# Tuning a minibinder along the edge of a thioesterase

The starting design was a 69-residue minibinder modelled against a bacterial acyl-CoA thioesterase of the YbgC/FadM family.

Target sequence: MQFRVYYEDTDAGGVVYHGRYLGFFERGRTEYFRERGFSVQELHDEGTIFPVVRMEIDFRYPARLDDLVQVEVEIASVGNTSFTLLQKLIRVTDEKLLSEAKVTLVCVSEEMKPKRLPTWLKELAGGV

Starting binder: DNMRMYLQLVEPGLYIMVLKVGDTYYVEVAKDSQGRKISDFLGWSVKDNVHYATYRDLKGEERTARVRL

The two are predicted to dock like this:
């Protein structure tokens, strides 16, 4: 998934505020699942919610105003009720790695109680 | 250059966000995984190499949570 860095994402110096990266990575994983047939609406209709329980983000180079960036997503591990994604923010013009994140999500019901991961997610993850 | 951020869910709808810049830590309390500030961060402590954040929850009560760095 590619998108442009806008003024709304940056401080006065044209550098992306670190909190904005949370939104960039969220867009990336949302579209990752959509492309594989699991939109937010379809997950909601199943009564399935994947809240983030933890993120760890490394900042390698600043994202700047007017950069075209791409978010890459990979399933790193799958547990019983939780899974981990590795995400990368890449500047498209020179393929530079700007940031990377380890994101831990848990499968919960509408009552926010942990439940087993859906079968389709385990199948999507393959041999991880 | 040595900049790393941690986001940790501590209760439904509430996260501790830690930005580490070199040896300096900046701590905020956020209402979602988007890092929006909504509650007060009250203090940080270490006991036996375990980090703790004290914060005011959404009901106004003081809480302490372990924070994994």
């Amino acid at each position: 998934m590619q998108f442009r860095v806008y003024y709304e994402d940056t401080d006065a110096g044209g550098v992306v505020y670190h909190g904005r990266y949370l939104g960039f990575f969220e867009r990336g994983r949302t579209e990752y699942f959509r492309e594989r047939g699991f939109s937010v609406q379809e997950l909601h209709d199943e009564g399935t919610i994947f809240p983030v329980v933890r993120m760890e983000i490394d900042f390698r180079y600043p994202a700047r105003l007017d950069d075209l960036v791409q978010v890459e997503v990979e399933i790193a591990s799958v547990g019983n009720t939780s899974f981990t994604l590795l995400q990368k923010l890449i500047r498209v013009t020179d393929e530079k790695l700007l940031s990377e994140a380890k994101v831990t999500l848990v499968c919960v019901s509408e009552e926010m109680k942990p439940k087993r991961l859906p079968t389709w997610l385990k199948e999507l993850a393959g041999g991880v | 250059d040595n900049m790393r951020m941690y986001l940790q869910l501590v209760e439904p709808g509430l996260y501790i966000m830690v930005l580490k810049v070199g040896d300096t830590y900046y701590v905020e309390v956020a209402k979602d995984s988007q890092g929006r500030k909504i509650s007060d961060f009250l203090g940080w402590s270490v006991k036996d190499n375990v980090h703790y954040a004290t914060y005011r929850d959404l009901k106004g009560e003081e809480r302490t949570a372990r924070v994994r760095l």

All structures and binding effects described here were computed, and none has been tested experimentally.

The binder's first strand lay alongside a target strand, with binder Met3, Met5, Leu7 and Leu9 forming backbone hydrogen bonds to target Phe59, Ile57, Met55 and Val53, respectively. Between them, binder Arg4, Tyr6 and Gln8 met a charged row of target residues: Asp58, Glu56 and Arg54. Binder Tyr15 and Ser33 rested against target Val52, while binder Met5, Leu7, Leu19 and Gln34 reached a target helix.

Each variant was made from the best design so far and compared with it. Substitutions always refer to the binder.

## The paired strand and its neighbouring loop

The first variant combined Ser33→Ala and Lys37→Glu, both at loop positions. Ser33 had leaned on target Val52, whereas Lys37 had no lasting contact with the target. On a quick computational pass, the pair seemed to help binding, and both substitutions were carried forward. Ala33 still met target Val52, although binder Leu7 lost its packing against target Leu22. A methyl group may suit valine better than a hydroxyl does, but the charge reversal could also have contributed.

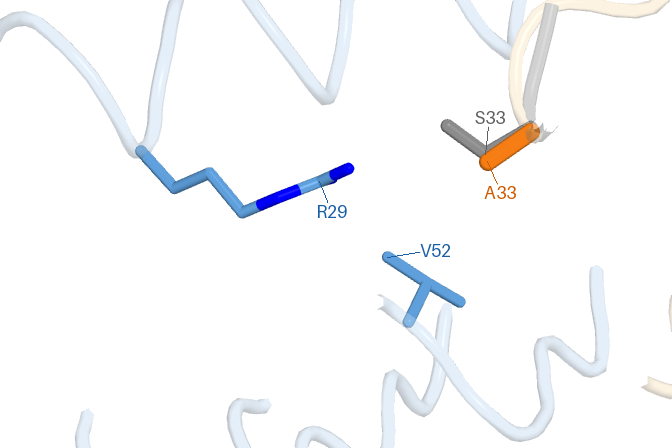
Ser33→Ala beside target Arg29 and Val52, with the old side chain gray, the new one orange and target residues blue. Dashes in these pictures mark polar contacts in a single prediction; a bond that most other predictions lack is treated as absent in the text.

Tyr6→Thr replaced a first-strand ring that lay against target Glu56. It appeared to have no effect on predicted binding, so tyrosine stayed. Threonine only grazed target Arg54, Met55 and Glu56, suggesting that the ring's packing had contributed little.

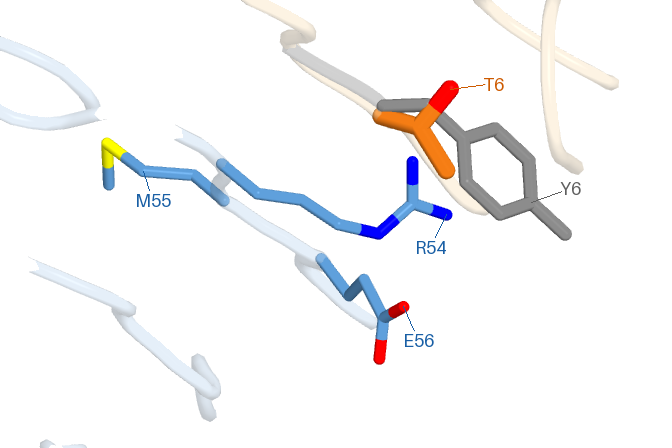
Tyr6→Thr with target Arg54, Met55 and Glu56.

Met17→Val and Ala33→Leu came together. Met17, on the second strand, had brushed target Leu22, and Ala33 had sat against target Val52. The computed binding call was a loss, and neither was kept. Val17 made no stable target contact, Leu33 still met target Val52, and binder Leu7 regained target Leu22. Valine may have been too short or leucine too bulky, but their effects could not be separated.

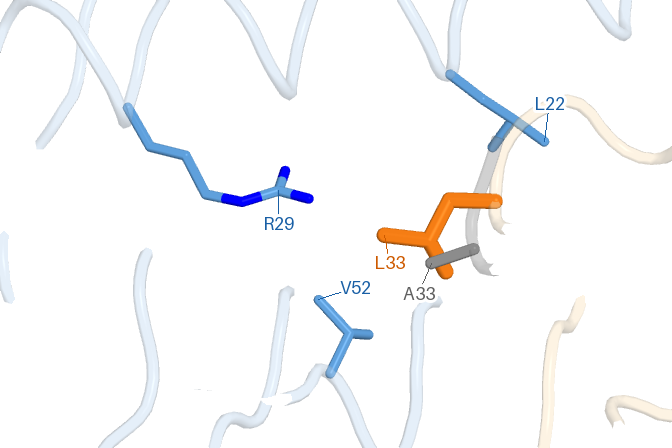
Ala33→Leu with target Leu22, Arg29 and Val52.

Met17→Phe put a ring in place of the flexible chain that lightly touched target Leu22. Predicted binding by this variant trailed that of the best design so far. Phe17 packed against target Leu22 and binder Gln34 gained a hydrogen bond to target Glu26, but binder Ala33 left target Val52. The rigid ring may have made its contact at the expense of the nearby fit.

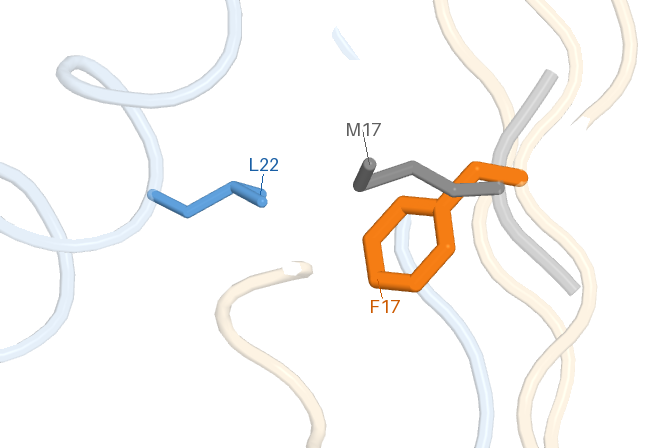
Met17→Phe beside target Leu22.

## Around the target's charged row

Arg68→Ala shortened a loop residue whose backbone hydrogen-bonded to target Arg54. Introduced into this binder, it was a neutral change for predicted binding and was not adopted. The hydrogen bond survived, and binder Gln34 settled against target Glu26. Because the bond used the backbone, the arginine side chain was probably dispensable.

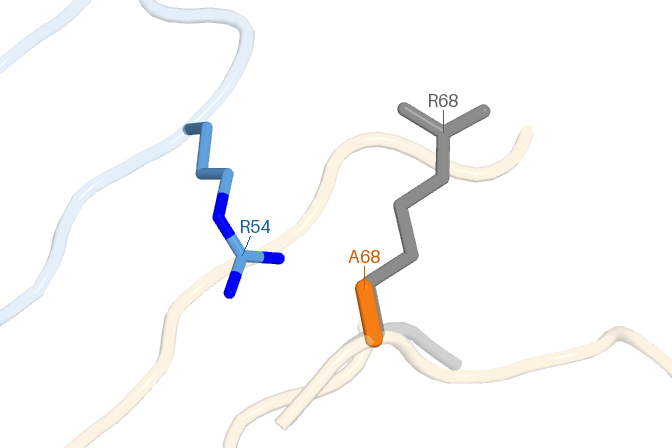
Arg68→Ala beside target Arg54.

Arg4→His and Leu9→Ile altered opposite ends of the paired strand. Arg4 had formed salt bridges with target Glu56 and Asp58, while Leu9 had paired with and packed against target Val53. Together they appeared to impair predicted binding severely. The variant could not be placed reliably on the target, so its contacts were unknown. Losing the positive charge was a plausible cause, since histidine is mostly neutral, though isoleucine's branching may also have mattered.

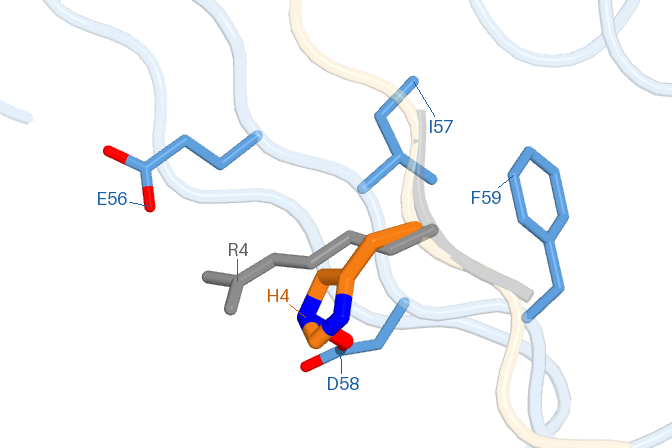
Arg4→His with target Glu56, Ile57, Asp58 and Phe59.

Gln8→Met removed an amide that hydrogen-bonded to target Arg54. The modelled binding call was no change, and glutamine remained. Methionine lay against the same arginine, and binder Gln34 gained packing on target Glu26. Contact along arginine's long side chain may have compensated for the missing hydrogen bond.

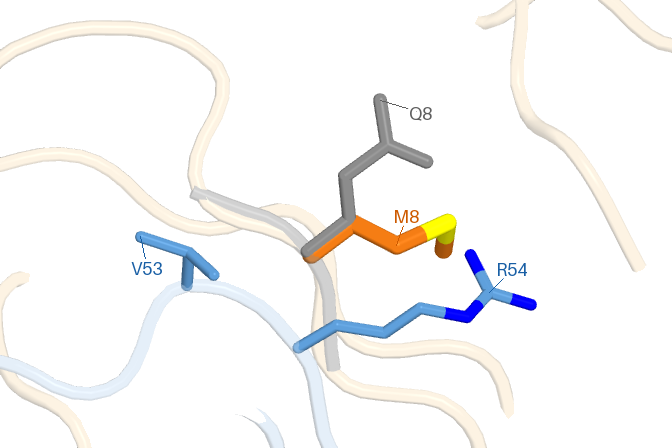
Gln8→Met with target Val53 and Arg54.

## Between the target's strand and helix

Leu7→Tyr enlarged a residue that met target Met55 through both backbone and side chain. Predicted binding fell far behind that of the best design so far. Tyr7 kept those contacts and reached target Leu22, and binder Gln34 hydrogen-bonded to target Glu26. However, binder Gln8 lost its bond to target Arg54, and binder Ala33 came off target Val52. The large ring probably wedged the surrounding interface out of position.

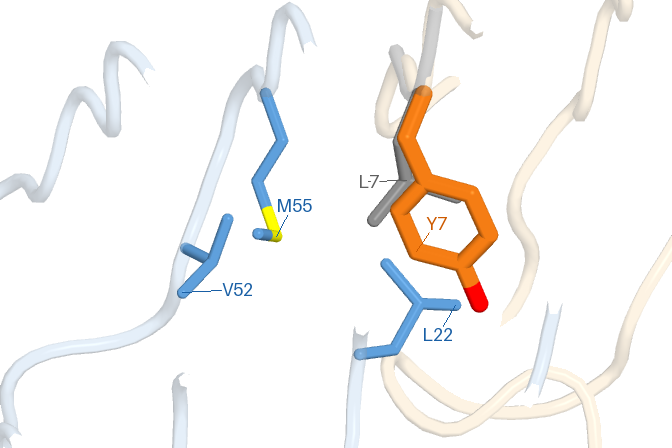
Leu7→Tyr with target Leu22, Val52 and Met55.

Ala33→Arg placed a long, charged side chain where a methyl had touched target Val52. In this binder, it was a setback for predicted binding. Arg33 formed a salt bridge with target Glu26, to which binder Gln34 also hydrogen-bonded, but it gave up target Val52 and approached the positive target Arg29. Repulsion and lost packing may have outweighed the new attraction.

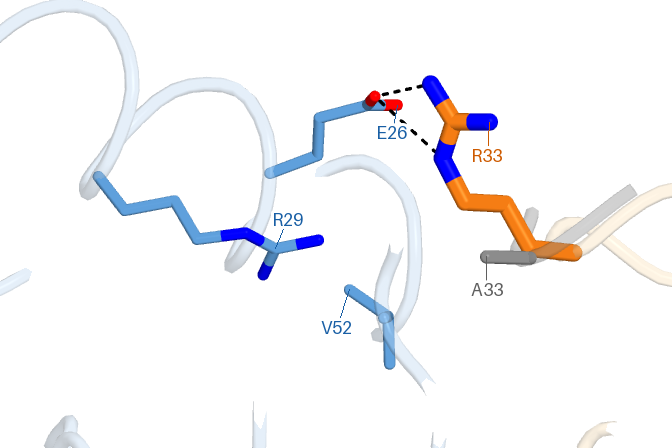
Ala33→Arg with target Glu26, Arg29 and Val52.

Arg4→Lys exchanged the positive group that bridged target Glu56 and Asp58 for another. At a first look, the prediction seemed binding-neutral, and arginine was retained. Lysine kept the salt bridge and packing with target Asp58 but no longer bridged to target Glu56. A positive charge beside the aspartate was apparently sufficient.

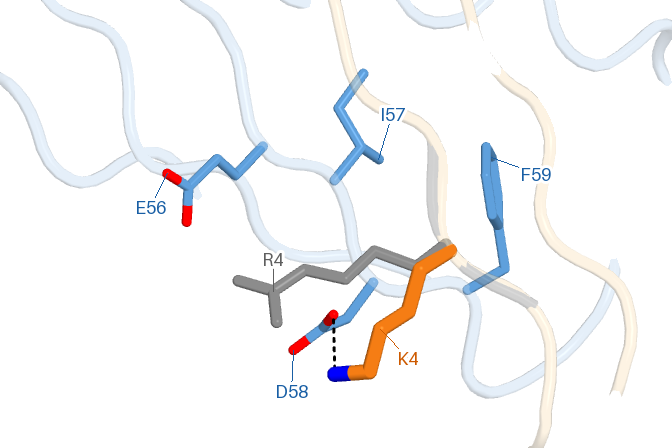
Arg4→Lys with target Glu56, Ile57, Asp58 and Phe59.

Tyr15→Met and Gln34→Ile each removed a polar group. Tyr15 had hydrogen-bonded to the backbone of target Val52, while Gln34 had skimmed the target helix around Gly23 and Glu26. The pair appeared to weaken modelled binding greatly. Met15 rested on target Val53 without the hydrogen bond, and Ile34 had no persistent target contact. The tyrosine hydroxyl may have been an anchor, although isoleucine could equally have suited the loop poorly.

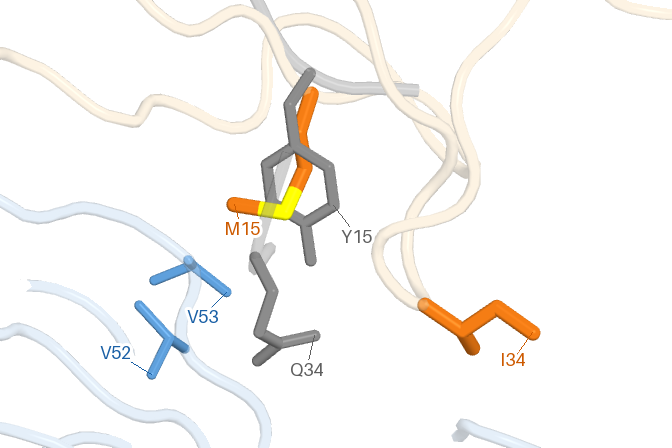
Gln34→Ile and Tyr15→Met with target Val52 and Val53, the old binder overlaid on the new pose.

## The binder's outer strands and loops

Tyr26→Gln changed a third-strand residue with no regular target contact. Predicted binding by this variant surpassed that of the best design so far, and it was carried forward. Binder Gln26 lightly touched target His18, while binder Tyr15 gained packing on target Val52 and binder Gln34 on target Glu26. With so faint a direct contact, the benefit may have been indirect, the slimmer side chain letting the binder settle more closely.

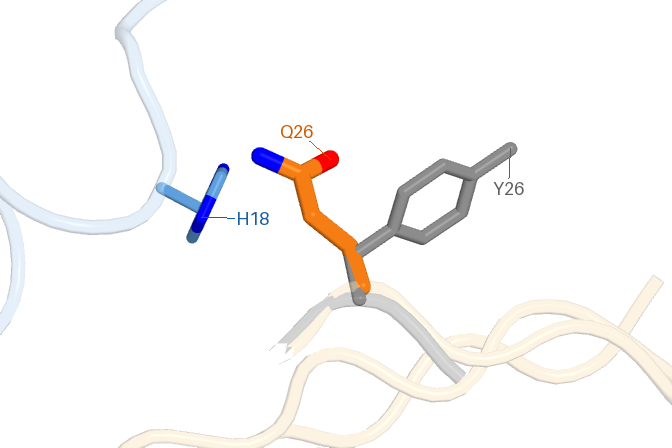
Tyr26→Gln beside target His18.

Lys31→Ala, in a loop, accompanied Val50→Ile, on the fifth strand. Neither original residue had engaged the target consistently. Together they were a neutral change for computed binding and were not kept. The new residues also stayed clear of the target. Binder Met3 gained packing on target His18, while binder Arg4, Ala33 and Gln34 lost theirs on target Asp58, Val52 and Glu26. These shifts did not readily explain the unchanged outcome.

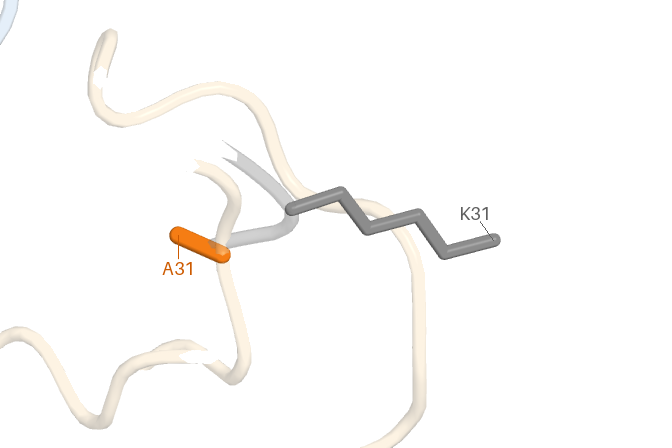
Lys31→Ala, with the old binder overlaid on the new pose and no target residue near enough to draw.

## Along the target's strand edge

Gln8→Glu turned the amide bonded to target Arg54 into a carboxylate. On a quick pass through the prediction, it seemed to hurt binding badly. Despite the opposite charges, no salt bridge formed: Glu8 lost the hydrogen bond and merely grazed target Val53. Since uncharged methionine had been tolerated, the likely cost was an unpaired charge at the interface.

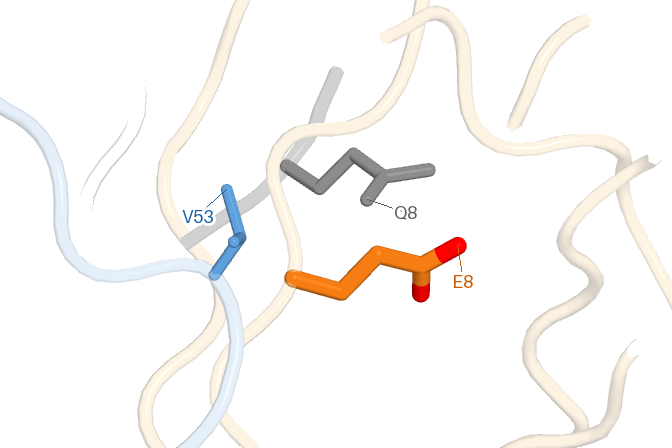
Gln8→Glu beside target Val53, with the old binder overlaid on the new pose.

Leu7→Ile was combined with Ala33→Lys. Leu7 had nestled against target Leu22 and Met55, and Ala33 against target Val52. The combination appeared to impair predicted binding sharply. Ile7 preserved leucine's contacts, and Lys33 kept target Val52 while forming a salt bridge with target Glu26, close to the positive target Arg29. Binder Gln34 traded packing for a hydrogen bond to that glutamate, and binder Tyr15 lost its whole hold on target Val52. Repulsion and the displaced tyrosine were plausible causes, though neither substitution was isolated.

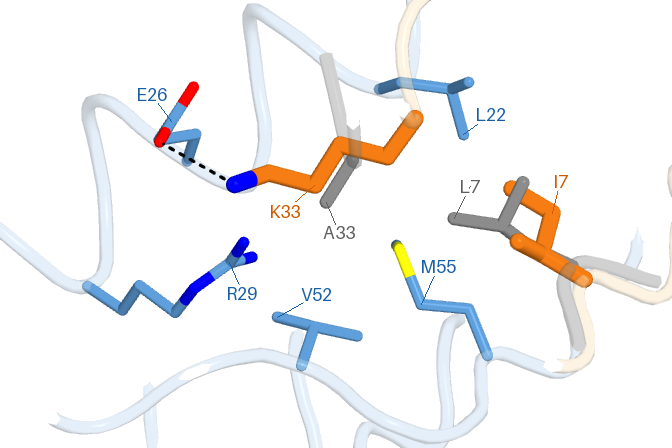
Leu7→Ile and Ala33→Lys with target Leu22, Glu26, Arg29, Val52 and Met55.

Leu9→Gln put a polar side chain on the residue that paired with and leaned on target Val53. The predicted binding call was no change, so leucine stayed. Glutamine kept both the backbone hydrogen bond and the packing, suggesting that this position did not require a hydrophobic side chain.

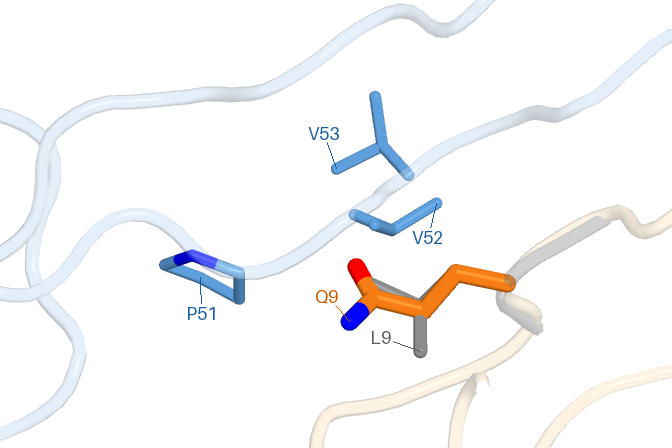
Leu9→Gln with target Pro51, Val52 and Val53.

Leu9→Gln, facing target Val53, was then joined by Asn49→Asp, at a loop position without sustained target contact. Computed binding resembled that of the best design so far, which remained in place. Gln9 again maintained leucine's contacts, and Asp49 found no target partner, probably leaving its charge with little influence.

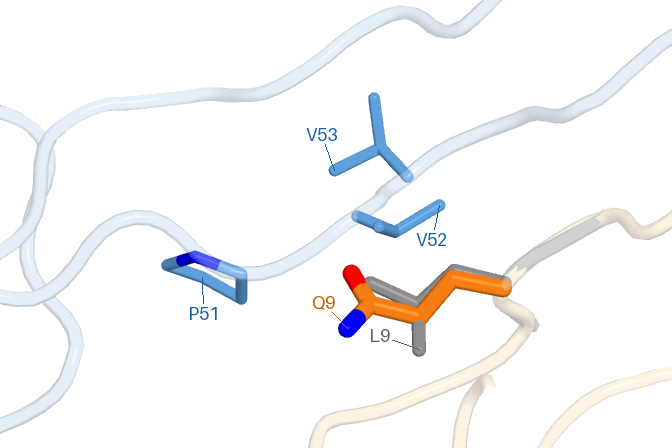
Leu9→Gln in the double variant, with target Pro51, Val52 and Val53.

Arg4→Asp and Leu9→His reversed the charge that bridged target Glu56 and Asp58 and replaced the leucine on target Val53. Introduced together, they were a major setback for predicted binding. No dependable bound arrangement emerged. Aspartate would be expected to repel the target's acidic residues, although a contribution from histidine could not be excluded.

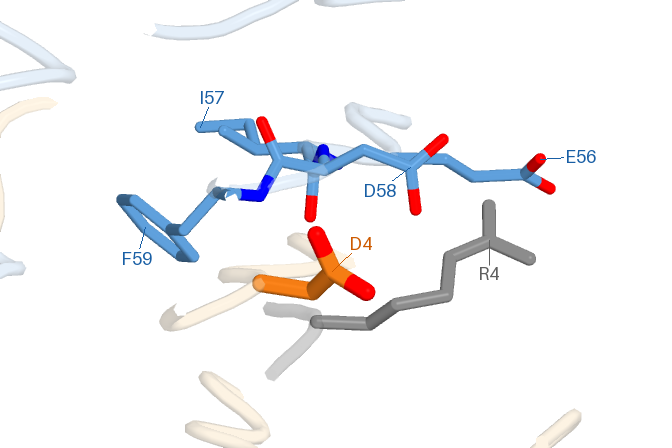
Arg4→Asp with target Glu56, Ile57, Asp58 and Phe59, the variant overlaid on the earlier design's pose.

## The interface as a whole

The best design overall carried Tyr26→Gln, Ser33→Ala and Lys37→Glu. It was predicted to bind far better than the start, with a confidently modelled interface.

Final binder: DNMRMYLQLVEPGLYIMVLKVGDTYQVEVAKDAQGREISDFLGWSVKDNVHYATYRDLKGEERTARVRL

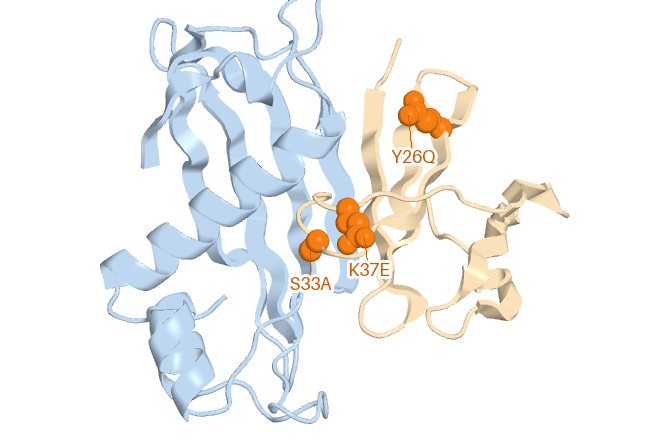
The final complex, with the target pale blue, the binder pale orange and the side chains from Tyr26→Gln, Ser33→Ala and Lys37→Glu as orange spheres.

The predictions favored a binder that paired with the target's strand through the backbone of positions 3, 5, 7 and 9. Nonpolar side chains reinforced this pairing, with binder Met3 on target Phe59 and binder Met5 and Leu7 spanning the target's strand and helix. Binder position 4 suited a positive residue, position 8 an uncharged glutamine or methionine, and position 9 either leucine or glutamine. Positions 6 and 68 tolerated smaller side chains.

Around that strand, the models favored binder Tyr15 and a small Ala33 against target Val52, flexible methionine at binder position 17, and glutamine over tyrosine at 26. They argued against aromatic bulk at binder positions 7 and 17, a negative charge at 8 and probably at 4, and long positive side chains at 33, where reaching target Glu26 also meant approaching target Arg29.